Client: The target is a DUF1507 family protein from Bacillaceae: MEEANVGIKARALNLLRNEANKIEYLLIVQKEKMEVPTRPMYEEILNTHIFGLSKTIDFVIRLKLVSESEGKEILLELERKLYKHINVS

The starting nanobody, numbered sequentially along the chain, is: QVQLVESGGGLVQAGGSLRLSCAASGRTISVNYMGWFRQAQGKEREFVATINWFLGKTYYTNSVKGRFTISRDDATNTVYLQMNSLKPEDTAIYYCAAVENAPTSLIRRAGVYEYWGQGTQVTVSS

The predicted pose of the binder on its target:
Amino acid sequence: MEEANVGIKARALNLLRNEANKIEYLLIVQKEKMEVPTRPMYEEILNTHIFGLSKTIDFVIRLKLVSESEGKEILLELERKLYKHINVS
Amino acid sequence: QVQLVESGGGLVQAGGSLRLSCAASGRTISVNYMGWFRQAQGKEREFVATINWFLGKTYYTNSVKGRFTISRDDATNTVYLQMNSLKPEDTAIYYCAAVENAPTSLIRRAGVYEYWGQGTQVTVSS
């Protein structure tokens, strides 16, 4: 029971981090395609994907597979990565 | 599902400063905009400032640009409004507001915000 819960937790965290990585990759691809980017447009795309991830994380927290602090850390890590790409020239 | 508690209001002389705080609790993980509205006596509630939680982008009404700064503390789920160079016209009840998944074009509209605090009075005397 306890070992299965640890394994499921680690798998859930890996899946959530993989989803976060896909969002970061989406930003990188969008930035490379947009020589004159419409700033509101890619913000809306990122907002939509980040919102979706946040709801998935909330679901996993409500199932007690991941703690609230672990779920928030995934979003914080993504935020730091996105901030780096958006604000560093 | 999300509770907002404002603090930091009060009486201040024109030209002075105040810092408002809004602490969020409950199911906050999906909130993506938090900000401030204000309502002067006899007037409609008006937009002051909001911040995109995840991307850090800030938005202000024109009359406060350069004087007010909105910021966030992710560790405490708190949003701040630093108000400098206050004018009598800034006198109002200031309300914290939050929303999940609002379109960026609508974040200045009070009707888009799902969660509201009780308000904190800011009075700026001449």
């Amino acid at each position: 029971m306890e070992e299965a819960n640890v394994g499921i937790k680690a798998r859930a965290l890996n899946l959530l981090r993989n989803e976060a990585n896909k969002i970061e990759y989406l930003l990188i691809v969008q930035k490379e395609k947009m020589e004159v980017p419409t700033r509101p447009m890619y913000e809306e795309i990122l907002n939509t994907h980040i919102f979706g991830l946040s709801k998935t994380i909330d679901f996993v927290i409500r199932l007690k597979l991941v703690s609230e602090s672990e779920g928030k850390e995934i979003l914080l890590e993504l935020e730091r990565k996105l901030y780096k790409h958006i604000n560093v020239s | 599902q999300v509770q907002l508690v404002e603090s930091g209001g009060g009486l201040v002389q024109a030209g002075g400063s105040l810092r408002l705080s809004c602490a969020a609790s409950g199911r906050t993980i999906s909130v993506n905009y938090m900000g401030w509205f204000r309502q002067a006596q006899g007037k409609e509630r008006e937009f002051v400032a909001t911040i995109n939680w995840f991307l850090g982008k800030t938005y202000y009404t024109n009359s406060v640009k350069g004087r007010f700064t909105i910021s966030r503390d992710d560790a405490t789920n708190t949003v701040y409004l630093q108000m400098n160079s206050l004018k009598p016209e800034d006198t109002a009840i200031y309300y914290c507001a939050a929303v999940e998944n609002a379109p960026t074009s609508l974040i200045r509209r009070a009707g888009v915000y799902e969660y509201w605090g009780q308000g904190t009075q800011v009075t700026v005397s001449s």

Consultant: All structures and binding effects here are model predictions, with nothing measured.

Client: Is the Asn101Phe mutant worse at binding than the starting design?

Consultant: No, they're predicted to be comparable. In CDR3, Asn101 rests against target Phe51. The ring keeps that contact and also reaches target Asn47, without evident benefit. The start remains the running best.

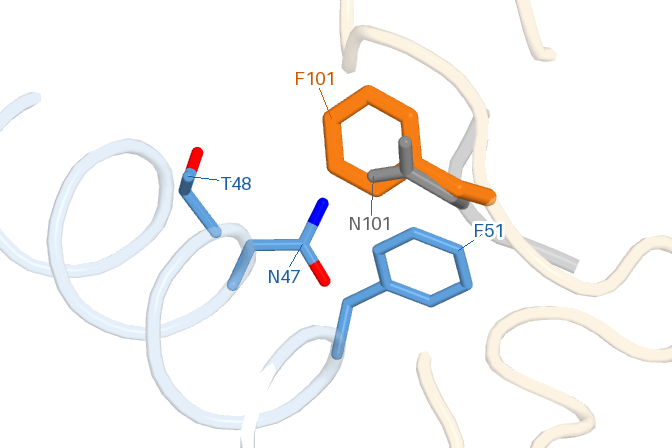
Asn101Phe beside target Asn47, Thr48 and Phe51, with the old side chain gray, the new one orange and target residues blue. Throughout, dashed lines are the polar contacts of just the one model drawn; the discussion ignores those that don't recur across predictions.

Client: Tag Arg27Tyr as better, worse or a tie.

Consultant: Worse, by prediction. Arg27 in CDR1 forms a salt bridge with target Asp58, despite lying against the like-charged target Arg62. Tyrosine cannot supply that charge, which may explain the loss, though the mutant has no reliable pose.

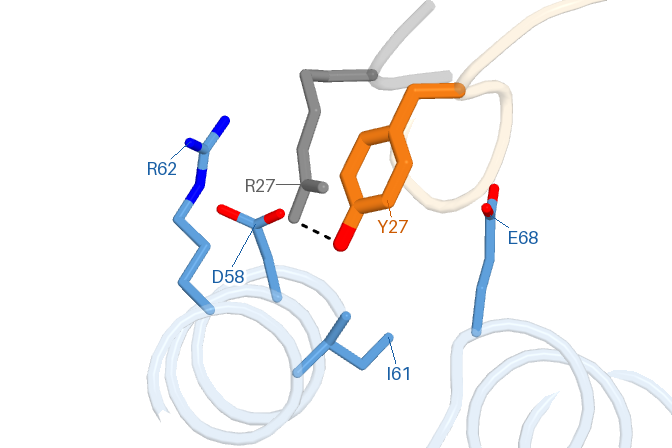
Arg27Tyr with target Asp58, Ile61, Arg62 and Glu68.

Client: Could Gly26Tyr give the binder a tighter hold?

Consultant: No, a looser hold is predicted. Gly26 in CDR1 has no lasting target contact, and the mutant's placement is uncertain, so contacts don't explain this.

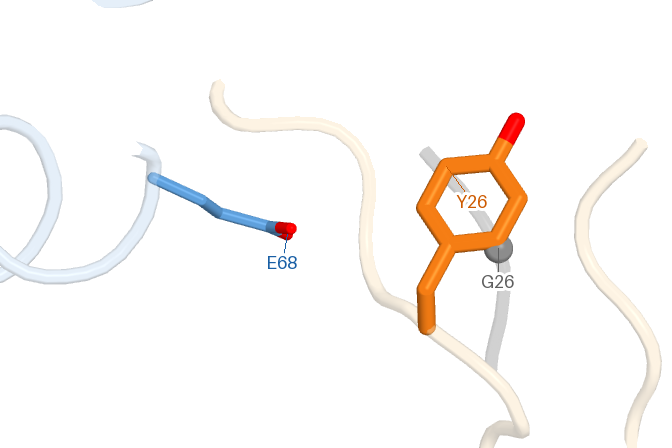
Gly26Tyr laid onto the earlier pose, near target Glu68.

Client: Claim: Arg27Val, Glu100Lys and Thr104Ser together beat the running best. Agree or disagree?

Consultant: Disagree; predicted binding is far worse. Besides the Arg27 bridge, this gives up CDR3's salt bridge from Glu100 to target Lys55, and alters Thr104, which hydrogen-bonds to target Glu44. Lysine might repel that target lysine, but no dependable pose emerges and no single change can be blamed.

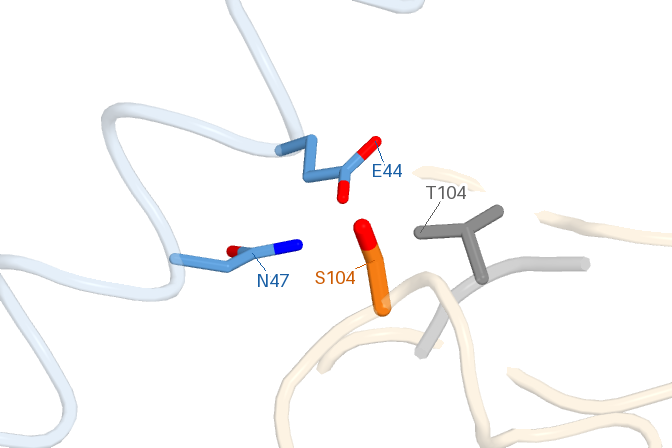
Thr104Ser with target Glu44 and Asn47.

Client: Will Asn52Glu let the binder engage more strongly?

Consultant: No, far less strongly in the model. Asn52 in CDR2 hydrogen-bonds to target Asn47. The mutant can't be placed with confidence, but a negative charge plausibly sits badly near target Glu43.

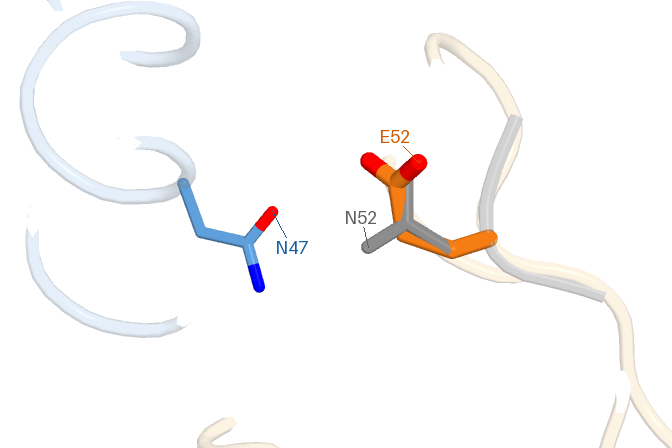
Asn52Glu laid onto the earlier pose, beside target Asn47.

Client: Is Gly26Asp worse at binding than the running best?

Consultant: Yes, it's predicted to be worse. Again there is no steady contact to lose and no clear pose. Since both tyrosine and aspartate do poorly, the loop may need glycine's backbone freedom.

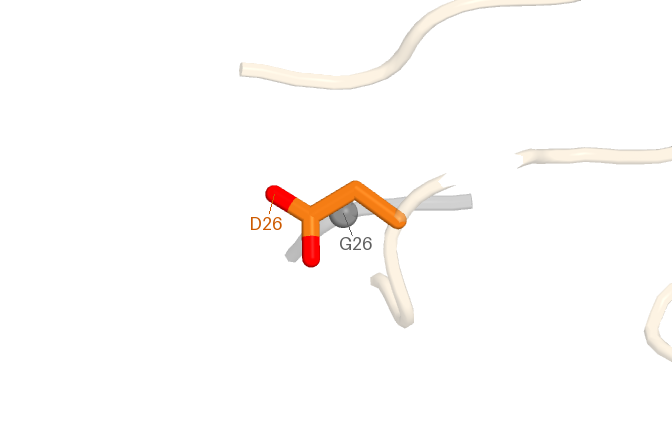
Gly26Asp laid onto the earlier pose, with no target residue close enough to draw.

Client: Better, worse or a tie for Asn52Arg?

Consultant: Far better, by prediction. The hydrogen bond to target Asn47 gives way to a salt bridge with target Glu43. Elsewhere, binder Ile29 gains contact with target Lys72, and binder Leu55 with target Glu79 and Tyr83. A long, positive side chain seems to suit this acidic spot, consistent with glutamate's poor showing. This becomes the running best.

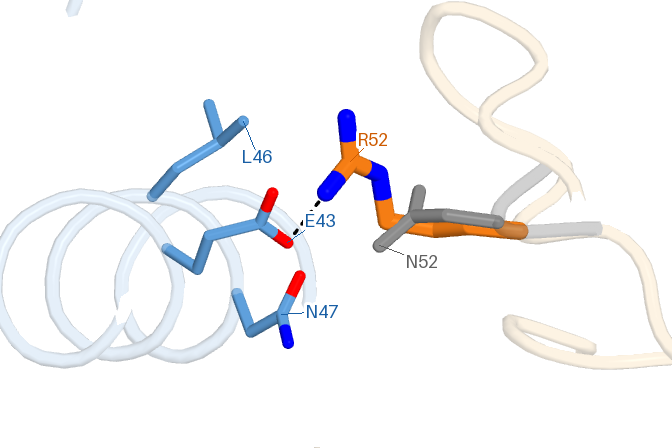
Asn52Arg with target Glu43, Leu46 and Asn47.

Client: Could Tyr33Pro, Tyr59Ser and Glu100Ser tighten the hold?

Consultant: No, the modelled hold is far looser. CDR1 loses the hydrogen bond from Tyr33 to target Asn47, and Ser100 merely grazes target Phe51 where glutamate paired with target Lys55. Position 59 has no steady contact either way. The lost polar links are likely causes, though proline may also distort the loop.

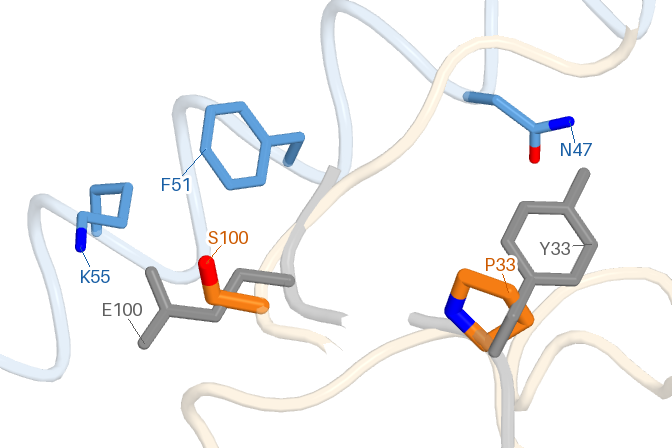
Glu100Ser and Tyr33Pro with target Asn47, Phe51 and Lys55.

Client: Claim: Ile29Leu, Ser30Pro and Arg52Asn make a better binder. Agree or disagree?

Consultant: Disagree; it's expected to bind far worse. Ile29 nestles against target Ile57, Asp58, Lys72 and Leu75, while leucine keeps only Asp58 and Leu75. Pro30 trades a hydrogen bond to target Ser54 for contact with Leu75. Asn52 hydrogen-bonds to target Glu43 and Asn47, but the salt bridge is gone. Undoing the arginine could account for much of this, so the CDR1 changes can't be judged separately.

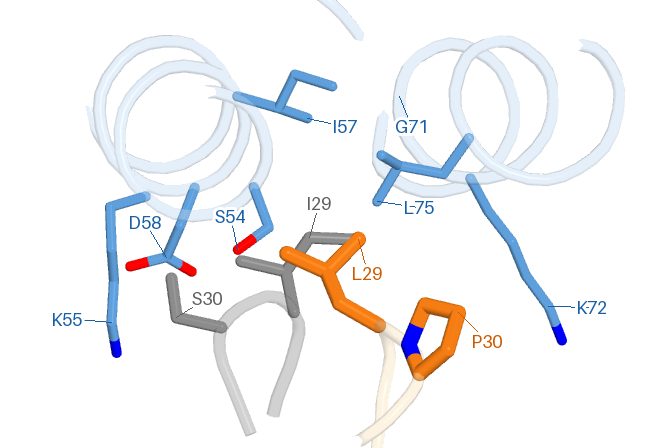
Ile29Leu and Ser30Pro with target Ser54, Lys55, Ile57, Asp58, Gly71, Lys72 and Leu75.

Client: Will Ser30Ala alone make it engage more strongly?

Consultant: No, far less strongly, the model predicts. Alanine lacks the hydroxyl that bonds to target Ser54 and only brushes target Phe51. A new hydrogen bond from binder Asn32 to target Asn47 doesn't compensate, which suggests this small polar side chain matters.

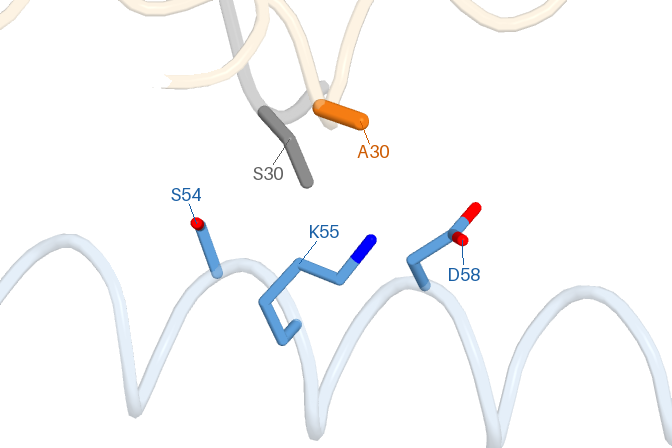
Ser30Ala with target Ser54, Lys55 and Asp58.

Client: Is the mutant with Ile29Ala, Arg52Gln and Ser105Thr worse than the running best?

Consultant: Yes, far worse in prediction, with no trustworthy pose. Alanine offers little of Ile29's hydrophobic bulk, and neutral glutamine cannot form a salt bridge with target Glu43. Ser105 in CDR3 only skims target Glu44, so the other two changes are likelier causes.

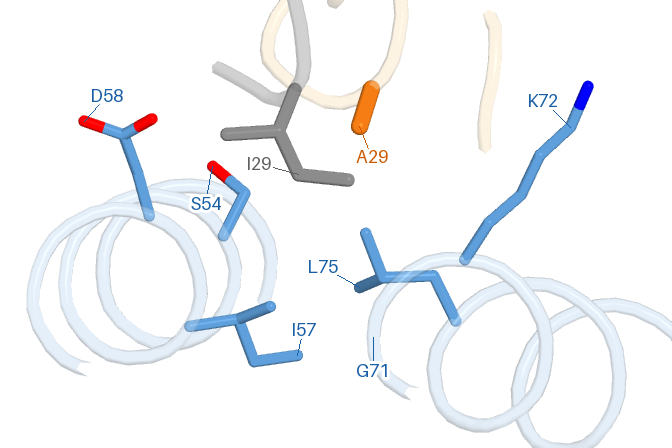
Ile29Ala with target Ser54, Ile57, Asp58, Gly71, Lys72 and Leu75.

Client: How would you tag Arg52His: better, worse or a tie?

Consultant: Far worse, as modelled, and its placement is unresolved. Histidine is shorter and mostly uncharged at neutral pH, so it probably cannot replace arginine's pairing with target Glu43.

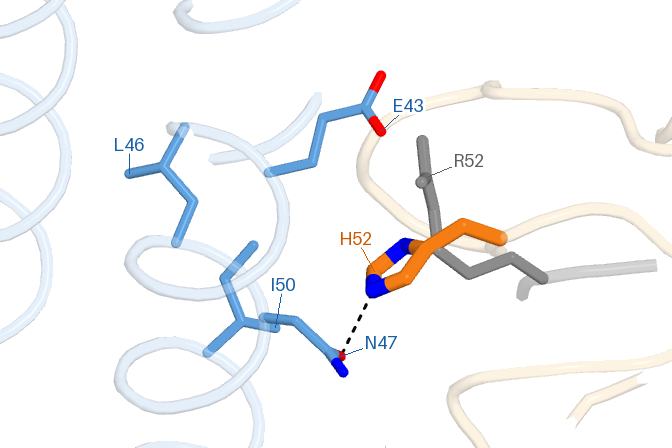
Arg52His with target Glu43, Leu46, Asn47 and Ile50.

Client: Could Ile29Ala, Gly56Glu and Pro103Ser give a tighter hold?

Consultant: No, a far looser one is predicted, without a convincing pose. Ile29 is again cut short, and a negative charge arrives where Gly56 in CDR2 grazes target Glu79. Pro103 in CDR3 only brushes target Glu44. Lost packing or repulsion could be responsible, but neither is isolated.

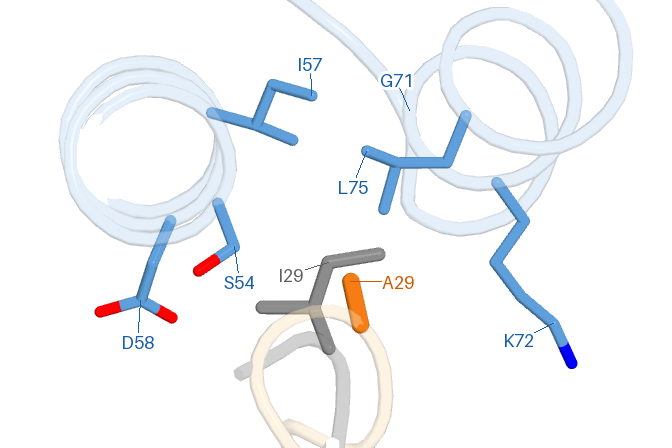
Ile29Ala with target Ser54, Ile57, Asp58, Gly71, Lys72 and Leu75.

Client: Claim: Gly56Tyr, Pro103Leu and Ser105Asp improve on the running best. Agree or disagree?

Consultant: Disagree; predicted binding is about equal. Tyr56 makes a backbone hydrogen bond with target Tyr83, while positions 103 and 105 lose their faint contact with target Glu44. Binder Phe54 gains target Asn47 and Phe51, but it and Leu55 stop packing against target Glu79. Gains and losses may cancel, and the Asn52Arg mutant stays the running best.

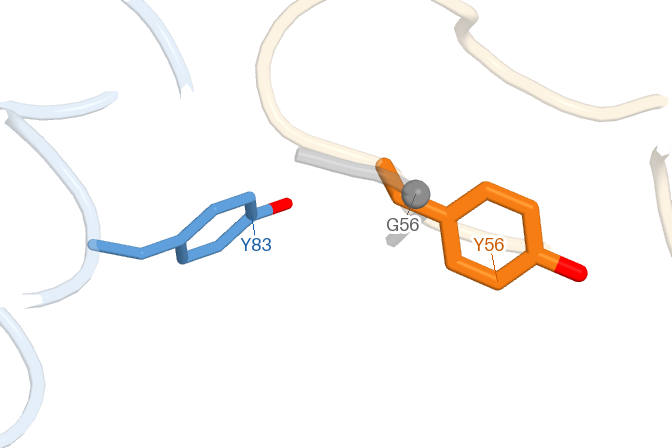
Gly56Tyr beside target Tyr83.

Client: Will Arg27Asn let it engage more strongly?

Consultant: No, less strongly, by prediction. Asparagine loses the bridge to target Asp58 and hardly reaches target Arg62. As with tyrosine, the bridge appears worth more than relief from the neighbouring positive charge.

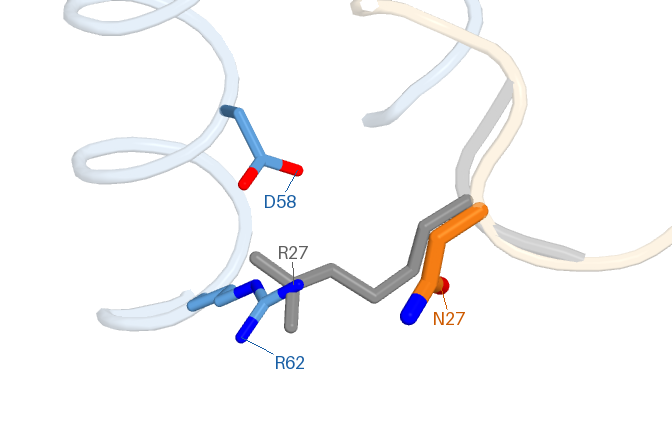
Arg27Asn with target Asp58 and Arg62.

Client: Is the mutant with Arg52Ile, Leu55Val and Tyr59Lys worse at binding?

Consultant: Yes, predicted to be far worse. Ile52 gives up the bridge to target Glu43 and only grazes target Asn47. Leu55 lies against target Glu79 and Tyr83, with a backbone hydrogen bond to Glu79, whereas valine just brushes target Glu43, Asn47 and Ile50. Lys59 makes no steady contact. CDR2 seems to lose two anchors, whose shares can't be separated.

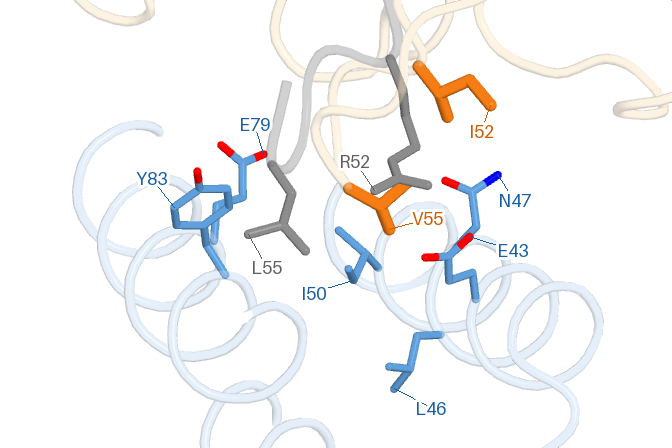
Leu55Val and Arg52Ile with target Glu43, Leu46, Asn47, Ile50, Glu79 and Tyr83.

Client: Tag Asn32Gln, Asn101Phe and Pro103Ser together: better, worse or a tie?

Consultant: Better, in the prediction. Asn32 in CDR1 scarcely meets target Asn47, but the longer glutamine lies against it and hydrogen-bonds to its backbone. Phe101 adds target Asn47 to the existing Phe51 contact, and Ser103 gains a hydrogen bond to target Glu44 that proline's side chain cannot make. Asn101Phe alone tied in the starting design, so the new polar contacts may matter, but the credit belongs to the set. All three are kept.

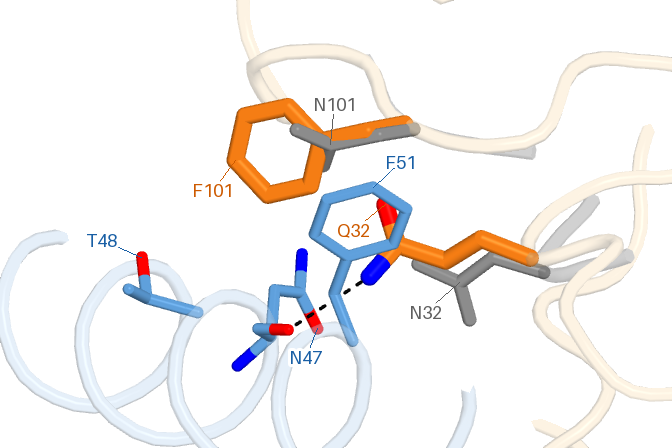
Asn101Phe and Asn32Gln with target Asn47, Thr48 and Phe51.

Client: Which design is best overall?

Consultant: That one, carrying Asn32Gln, Asn52Arg, Asn101Phe and Pro103Ser. It is predicted to bind far better than the start, with moderate confidence in the interface.

Its sequence is: QVQLVESGGGLVQAGGSLRLSCAASGRTISVQYMGWFRQAQGKEREFVATIRWFLGKTYYTNSVKGRFTISRDDATNTVYLQMNSLKPEDTAIYYCAAVEFASTSLIRRAGVYEYWGQGTQVTVSS

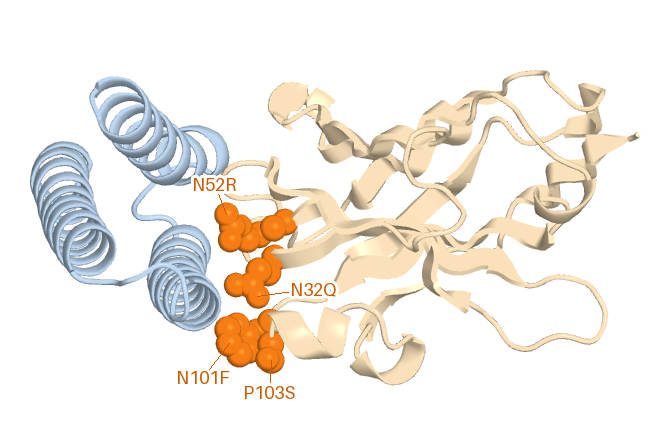
The final complex, target pale blue and binder pale orange, with side chains that differ from the start as orange spheres.

Client: What does this target want from a binder?

Consultant: The predictions favor complementary charges across its helices. The best support is for binder Arg52 against target Glu43 and Arg27 against target Asp58. Binder Glu100 also pairs with target Lys55, and framework Arg72 with target Glu79, though neither is tested alone.

They favor hydrophobic bulk at binder Ile29, Phe54 and Leu55, against a target surface that includes Ile50, Ile57, Leu75 and Tyr83, although that evidence comes from contacts and combined changes. Hydrogen-bonding side chains suit the rest: binder Ser30 by target Ser54, Gln32 and Tyr33 at target Asn47, and Ser103 and Thr104 at target Glu44.

They argue against acidic or neutral replacements for Arg52, losing the charge at 27, removing the hydroxyl at 30 and replacing Gly26. Extra contact alone, as with Phe101, need not improve predicted binding.